Side-chain changes in a minibinder against a putative restriction endonuclease domain

The target is a putative restriction endonuclease domain-containing protein from Actinomycetes.

Target sequence: MSAVSTAKSPDVLGLPRGRPLTAADLERMPDDGHRYELIDGTLIVTPAPRIRHQDVVGGVHLALRAAVPSHLKVLLAPTDVVLADDTVLQPDLLVAPRDAFTERNLPTAPLLAVEILSPSTRSIDLILKRDRLARAGCRHYWVVDPDVPEVQAWTLDGDAYRETGHATGDDTLALEEPFAVTLTPSALLDD

Starting minibinder, 63 residues: GLTLAEVVQKMLAWMKAKGLHGTLIVQYMEGNRIRVKDINPNSDDESQKELQRLADELEKDFQ

A model of the two together, with the target as the first chain:
């Protein structure tokens, strides 16, 4: 089974699509607290995150930094992942080889991308971004839902993601890739 | 004329004034038109229609 074949931007609005938006269009957007992303020419503008989202980012960051091998770098948003002229993502967290970065961005798929869900981004993170990252060769993708709380993890197997982990609440999830990491969804919340 | 960034900023300001805090989706459509959608679990059809109407109005000055 292949990943969703979305070589083109999906028609999220149901009208004939014109020309794709590009990174040049994105560069003109203001620094106003919104996150501006492109997926196959579609602009996605996300509001500033909830505090709960930020708590989970912090928890995941600590877990990754405690375990990351020295040749890999863990970064937080905003960090541009430039996959194509019409596709620029800013994952909440990412892991990539230290030598893969330019001074300003990551011009290739990360080894791991992590997204923390909000009510308005669920379908984007679980469908559009997951499929686009699979097409780009991003080996590992995690999604954390702070409201359950829940962690889902996928690893690329051929051209499609295979789920490698899933835990909710106080259950412990032991992941082996991209490196050994143990996560407990409830522990990622700082409550 | 208005740039894309200015159109987006005006739409975000309108959403904020209406108390709408969802994710804004923007696509460039045929004929240099802009299609917009606010993705929010609690968003209603009237707000979507108003947002698109605003986009249509701004398109008149769009480069």
């Amino acid at each position: 089974m292949s990943a969703v074949s979305t070589a083109k931007s999906p028609d999220v609005l149901g009208l004939p699509r014109g020309r794709p938006l590009t990174a040049a269009d994105l560069e003109r957007m203001p620094d106003d607290g919104h996150r501006y992303e492109l997926i196959d020419g579609t602009l996605i503008v996300t509001p500033a995150p909830r505090i709960r989202h930020q708590d989970v980012v912090g928890g995941v960051h600590l877990a990754l930094r405690a375990a990351v091998p020295s040749h890999l770098k863990v970064l937080l948003a905003p960090t541009d992942v430039v996959l194509a002229d019409d596709t620029v993502l800013q994952p909440d967290l990412l892991v990539a080889p230290r030598d893969a970065f330019t001074e300003r961005n990551l011009p290739t798929a990360p080894l791991l991308a992590v997204e923390i869900l909000s009510p308005s981004t669920r379908s984007i993170d679980l469908i559009l971004k997951r499929d686009r990252l699979a097409r780009a060769g991003c080996r590992h993708y995690w999604v954390v839902d702070p409201d359950v709380p829940e962690v889902q993890a996928w690893t690329l197997d051929g051209d499609a993601y295979r789920e490698t982990g899933h835990a909710t609440g106080d259950d412990t999830l032991a992941l082996e890739e991209p490196f050994a990491v143990t996560l407990t969804p409830s522990a990622l919340l700082d409550d | 004329g208005l740039t894309l960034a200015e159109v987006v900023q005006k739409m975000l300001a309108w959403m904020k004034a209406k108390g709408l805090h969802g994710t804004l989706i923007v696509q460039y459509m045929e004929g240099n038109r802009i299609r917009v959608k606010d993705i929010n679990p609690n968003s209603d059809d009237e707000s979507q229609k108003e947002l698109q109407r605003l986009a249509d109005e701004l398109e008149k000055d769009f480069q």

The site centers on a target strand, T42 to T46, which pairs with the binder's first strand. Around it lie the target's L15 to L21 loop, a stretch from D25 to Y36 that faces the binder's first helix, and a patch from P119 to I124.

All structures and changes in binding described here come from computation, not measurement. Each candidate carries one mutation and is compared with the working design, the best sequence up to that point.

1. I25Q changes a residue in the binder's first strand that rests against target I44. Provided I25Q is present, the binder's hold on the target is predicted to loosen sharply. The candidate cannot be placed reliably on the target, so its contacts are unknown. A polar amide is probably a poor partner for the hydrocarbon side chain of I44, and isoleucine stays.

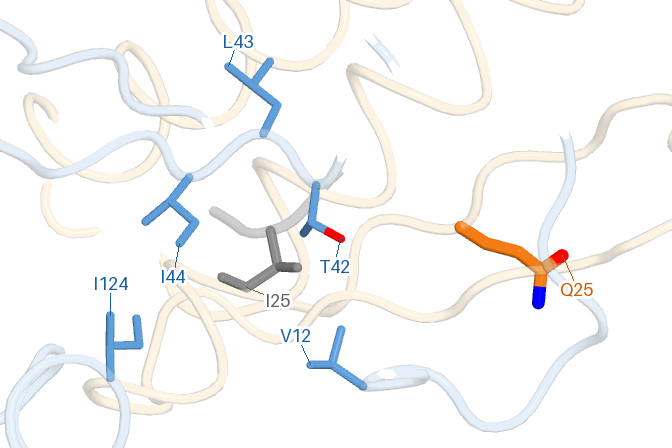
I25Q laid onto the earlier pose near target L43, I44 and I124, with the old side chain gray, the new one orange and target residues blue. Dashes in these pictures mark polar contacts in a single prediction; only those that persist from model to model count as bonds in the text.

2. Y28D replaces a first-strand tyrosine that lies against target R19 and L21, hydrogen-bonds to R19 and pairs its backbone with target G18. If the binder takes this mutation, it is expected to bind far less strongly. No dependable pose emerges. The likely cost is putting a short, charged side chain beside nonpolar L21, and the mutation is dropped.

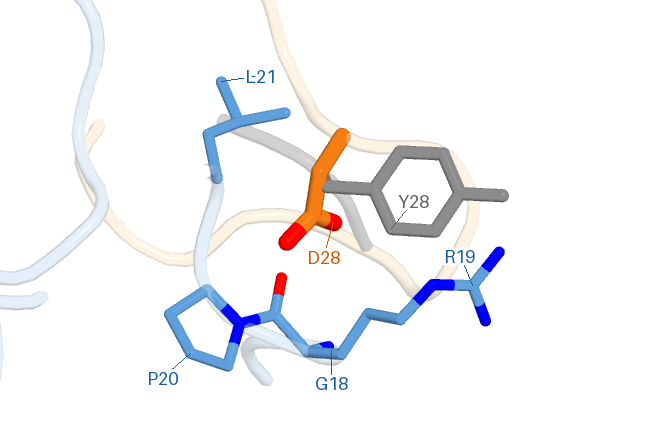
Y28D laid onto the earlier pose, with target G18, R19, P20 and L21.

3. G22Y puts a large ring on a binder loop where glycine only grazes target V45, P47 and S120. The prediction places it far below the working design. Tyrosine merely brushes V45 and P47, while binder M29 loses target L15 and R17, and binder R35 loses L15. The loop may need glycine's small size or backbone freedom, so glycine remains.

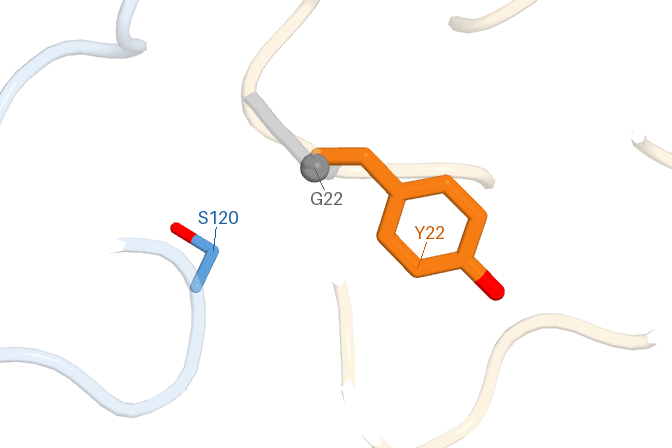
G22Y beside target S120.

4. I39Q alters a binder loop residue that sits against target S120. With I39Q, the modelled binder appears to bind more tightly. Glutamine makes only glancing contact with target S120 and S123; elsewhere, binder Y28 settles against target G18 and binder R35 leaves target L15. An amide may suit these polar serines better than a hydrocarbon does, although no new hydrogen bond appears. I39Q enters the working design.

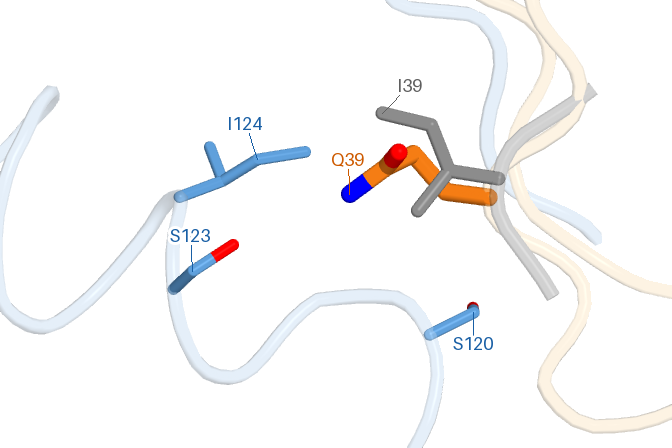
I39Q with target S120, S123 and I124.

5. R33F changes a residue in the binder's second strand that has no lasting contact with the target. This candidate's affinity is estimated to be lower than that of the working design. Phenylalanine reaches target V4, and binder T23 gains a backbone hydrogen bond to target S120. These additions may not repay the loss of a charged, probably exposed side chain. Arginine is retained.

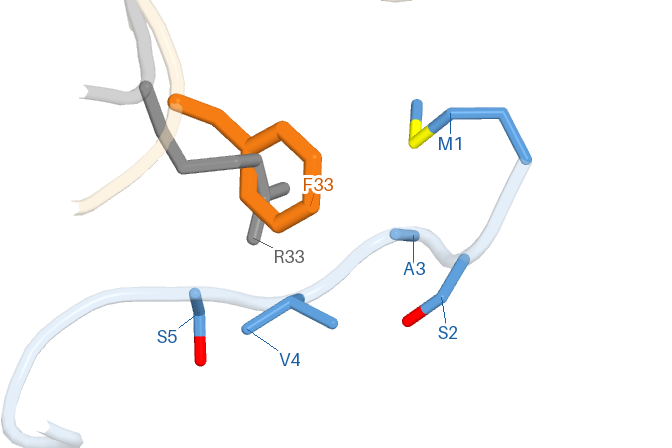
R33F with target M1 to S5, the old binder laid onto the new pose.

6. L4V shortens a residue in the binder's first helix that nestles against target L21 and M29. Relative to the working design, L4V is predicted to bind worse. Valine touches the same pair, but binder Y28 no longer rests on target G18. Valine has less reach and is less suited to a helix, either of which could explain the result. Leucine stays.

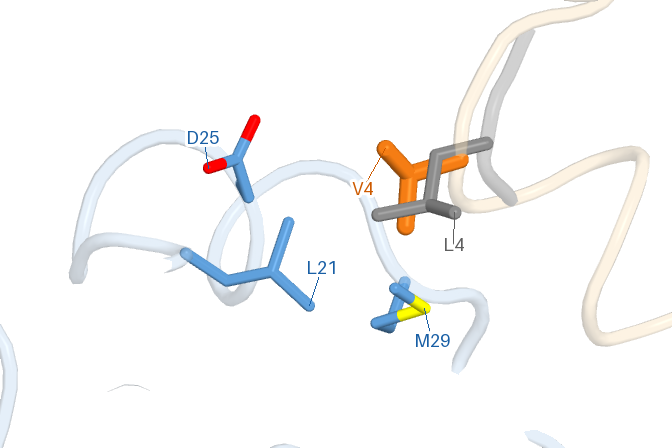
L4V with target L21, D25 and M29.

7. L24V changes a binder strand residue whose backbone hydrogen-bonds to that of target V45. With valine in place, the binder's hold is expected to loosen. The backbone bond survives and binder T23 gains contacts with target S120 and I124, but binder V8 loses target M29. Leucine may help hold the binder's helix in position against its strand, and it is kept.

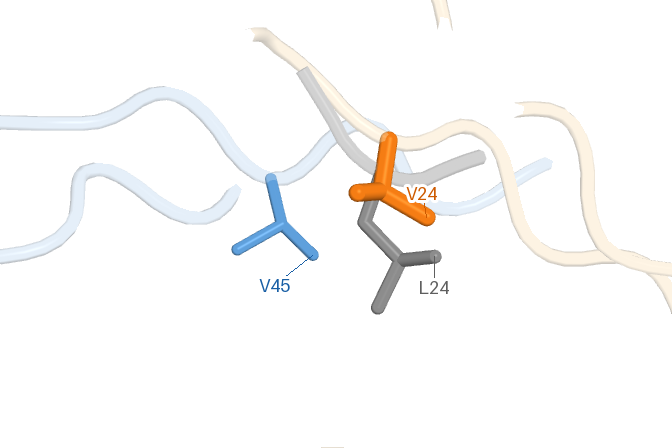
L24V beside target V45.

8. V26Y enlarges a binder strand residue that meets target L43 through both packing and a backbone hydrogen bond. If the binder is mutated this way, it is predicted to bind much less strongly. Tyrosine keeps both contacts and reaches target L21, but the pose shifts, with binder E59 forming a salt bridge to target R17 and binder F62 meeting target L15. The ring is probably too large for the original fit, so valine remains.

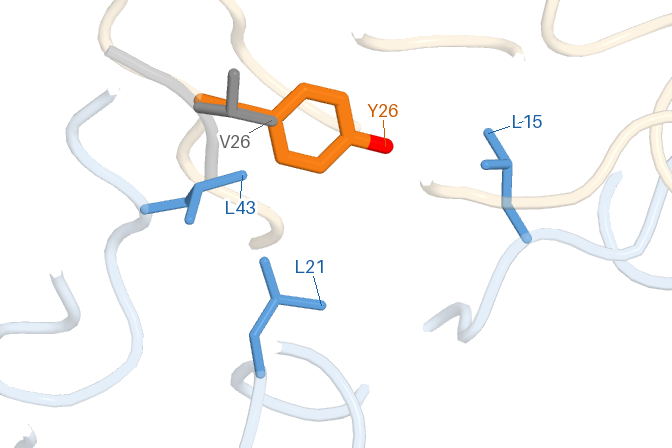
V26Y with target L15, L21 and L43, the old binder laid onto the new pose.

9. L12F replaces a leucine in the binder's first helix that leans on target H34 and V45. Computation puts it far below the working design. Phenylalanine keeps both partners and binder T23 adds a backbone bond to target S120, but binder V8 parts from target M29. The rigid ring may nudge the helix out of place, and the candidate is set aside.

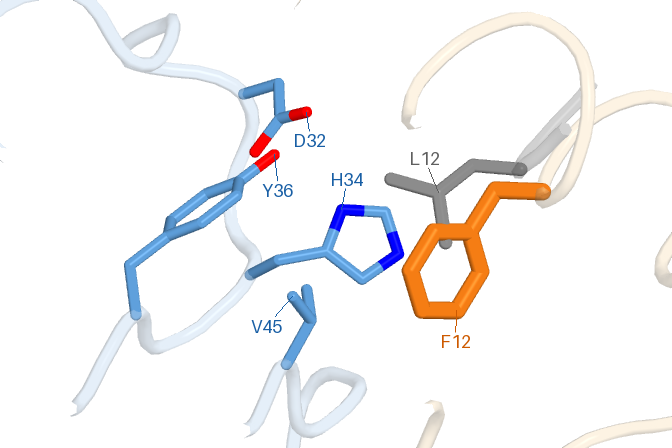
L12F with target D32, H34, Y36 and V45.

10. L24A trims the binder leucine whose backbone pairs with target V45. With L24A, the modelled binder appears to bind far less tightly. The pairing persists, and binder T23, I25 and R35 even gain contacts with target S120, V12 and L15, respectively. These contacts do not explain the loss, but alanine costing more than valine suggests that bulk here supports the binder's fold. Leucine again stays.

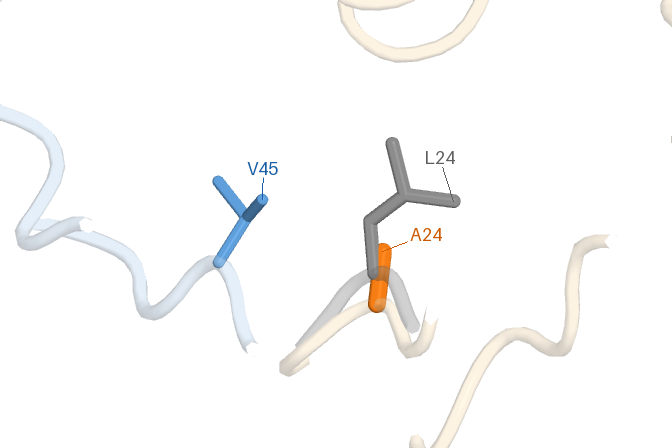
L24A beside target V45.

11. E30L changes a first-strand residue of the binder that touches target P16 and shares a backbone hydrogen bond with it. The candidate's estimated affinity falls below that of the working design. Leucine loses both interactions and only skims target R17 and G18, while binder Y28 stops packing against G18. The strand probably sits less well along this target loop, so glutamate is retained.

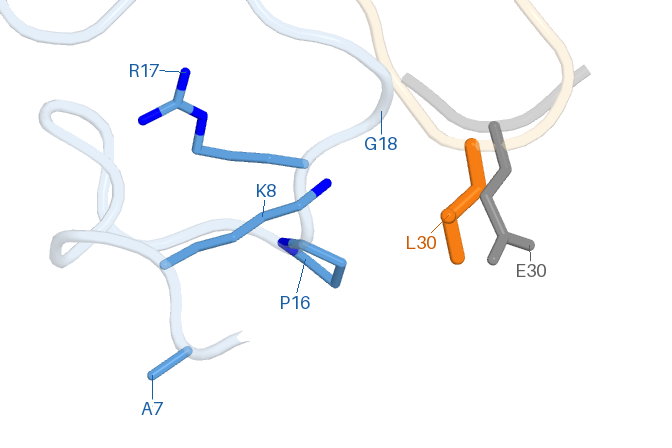
E30L with target A7, K8, P16, R17 and G18.

12. P41S replaces a binder loop proline that lies against target P119 and S120. Compared with the working design, P41S is expected to bind worse. Serine makes no lasting target contact, although binder I25, Q27 and R35 pick up target V12, D11 and L15, respectively. Proline likely supplies both a packing surface and loop stiffness, and it remains.

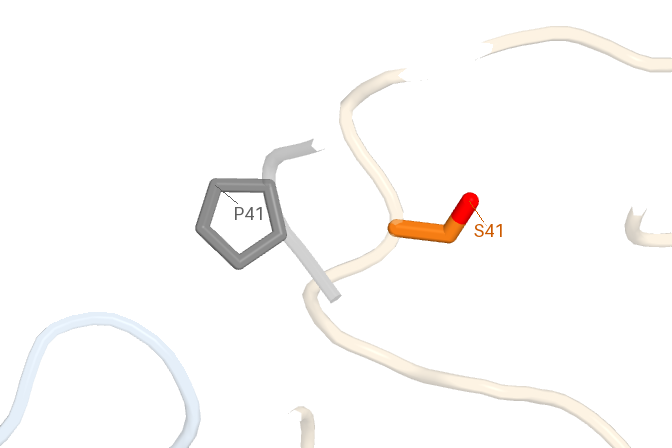
P41S with the old binder laid onto the new pose and no target residue close enough to draw.

13. N40S alters a binder loop residue with no persistent target contact. Provided N40S is present, the binder's hold is predicted to tighten. Serine also lacks a regular partner, but binder T23 gains the backbone hydrogen bond to target S120. That bond appears in several losing candidates too, so the contacts alone do not explain the gain; an effect on loop shape is possible. N40S joins I39Q in the working design.

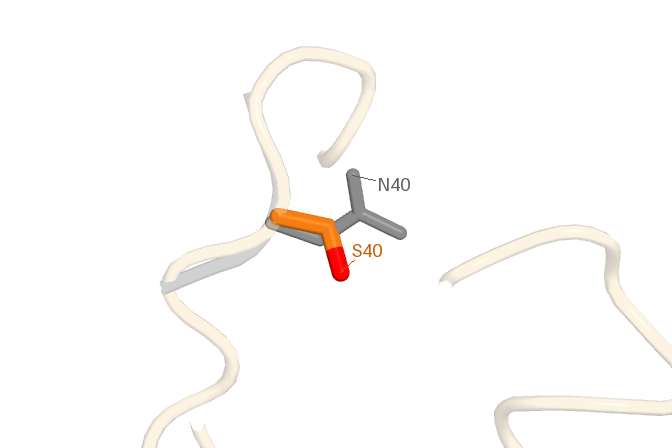
N40S, with no target residue close enough to draw.

14. Y28D is now made in the updated working design, where the tyrosine rests on target G18, R19 and L21 and forms backbone bonds with R17 and G18. If this binder carries Y28D, it is computed to bind far less strongly. The pose shifts, the backbone bonds vanish and aspartate only brushes R19 and L21. Charge again seems a poor substitute for nonpolar surface, and the mutation is dropped.

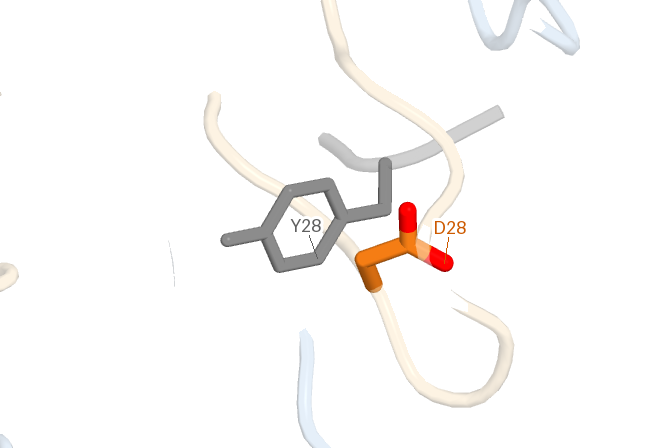
Y28D with the old binder laid onto the new pose and no target residue near enough to show.

15. Y28I exchanges the same tyrosine, with its contacts to target R17, G18, R19 and L21, for a smaller hydrocarbon. The prediction places it above the working design. Isoleucine keeps just the backbone bond to G18 and the packing against L21. Its branched side chain favors strands and may cover L21 well without needing a ring. Y28I is carried forward.

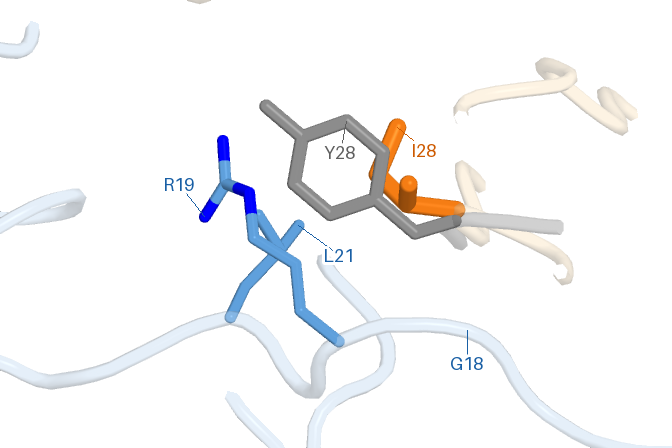
Y28I with target G18, R19 and L21.

16. I28S puts a small polar residue where the binder's isoleucine touches target L21 and pairs with target G18. With I28S, the modelled binder appears to bind less tightly. Serine still touches L21, but the backbone bond is gone. It probably offers too little nonpolar surface and strand support, so isoleucine stays.

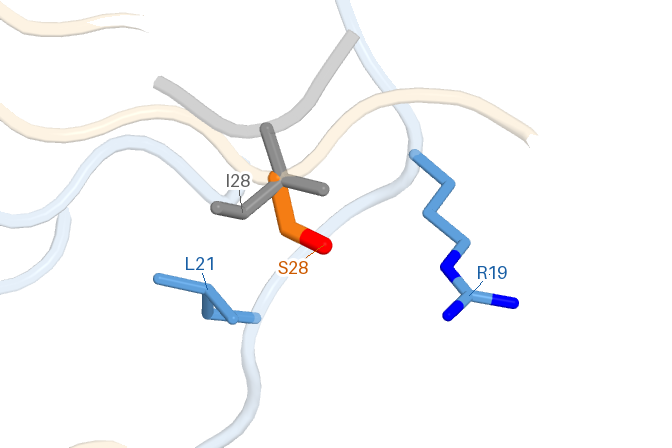
I28S with target R19 and L21.

The best design overall carries Y28I, I39Q and N40S. It is predicted to bind far better than the start, and its interface is modelled with confidence.

Final sequence: GLTLAEVVQKMLAWMKAKGLHGTLIVQIMEGNRIRVKDQSPNSDDESQKELQRLADELEKDFQ

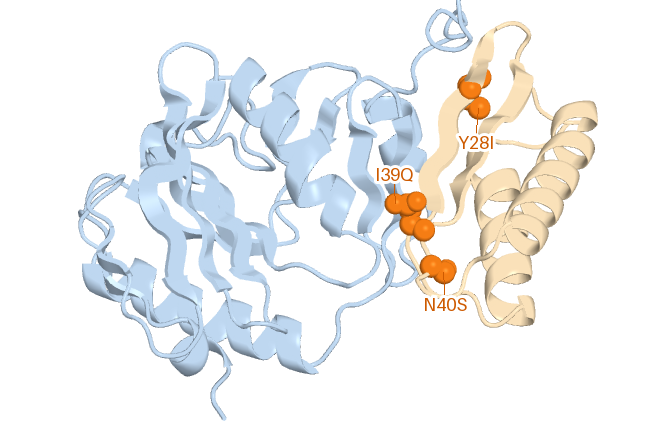
The whole final complex, with the target pale blue, the binder pale orange and the side chains changed by Y28I, I39Q and N40S as orange spheres.

The predictions favor a binder strand whose backbone pairs through positions 24, 26 and 28 with target V45, L43 and G18. Its packing residues are best kept aliphatic and of moderate size: I25 against target I44, V26 against target L43 and I28 against target L21, with a full-length leucine at 24. On the binder's helix, leucine is preferred at 4, against target L21 and M29, and at 12, against target H34 and V45. Binder Q9, T23 and Q27 add hydrogen bonds in the model, though no candidate tests them.

Around this center, the predictions favor glycine at binder position 22, proline at 41, and polar or charged residues in E30, R33, Q39 and S40. They disfavor aromatic rings at 12, 22, 26 and 33, shorter side chains at 4 and 24, and polar replacements at 25 and 28. Extra contacts alone do not signal tighter predicted binding, especially when they come with a shifted pose or the loss of existing packing.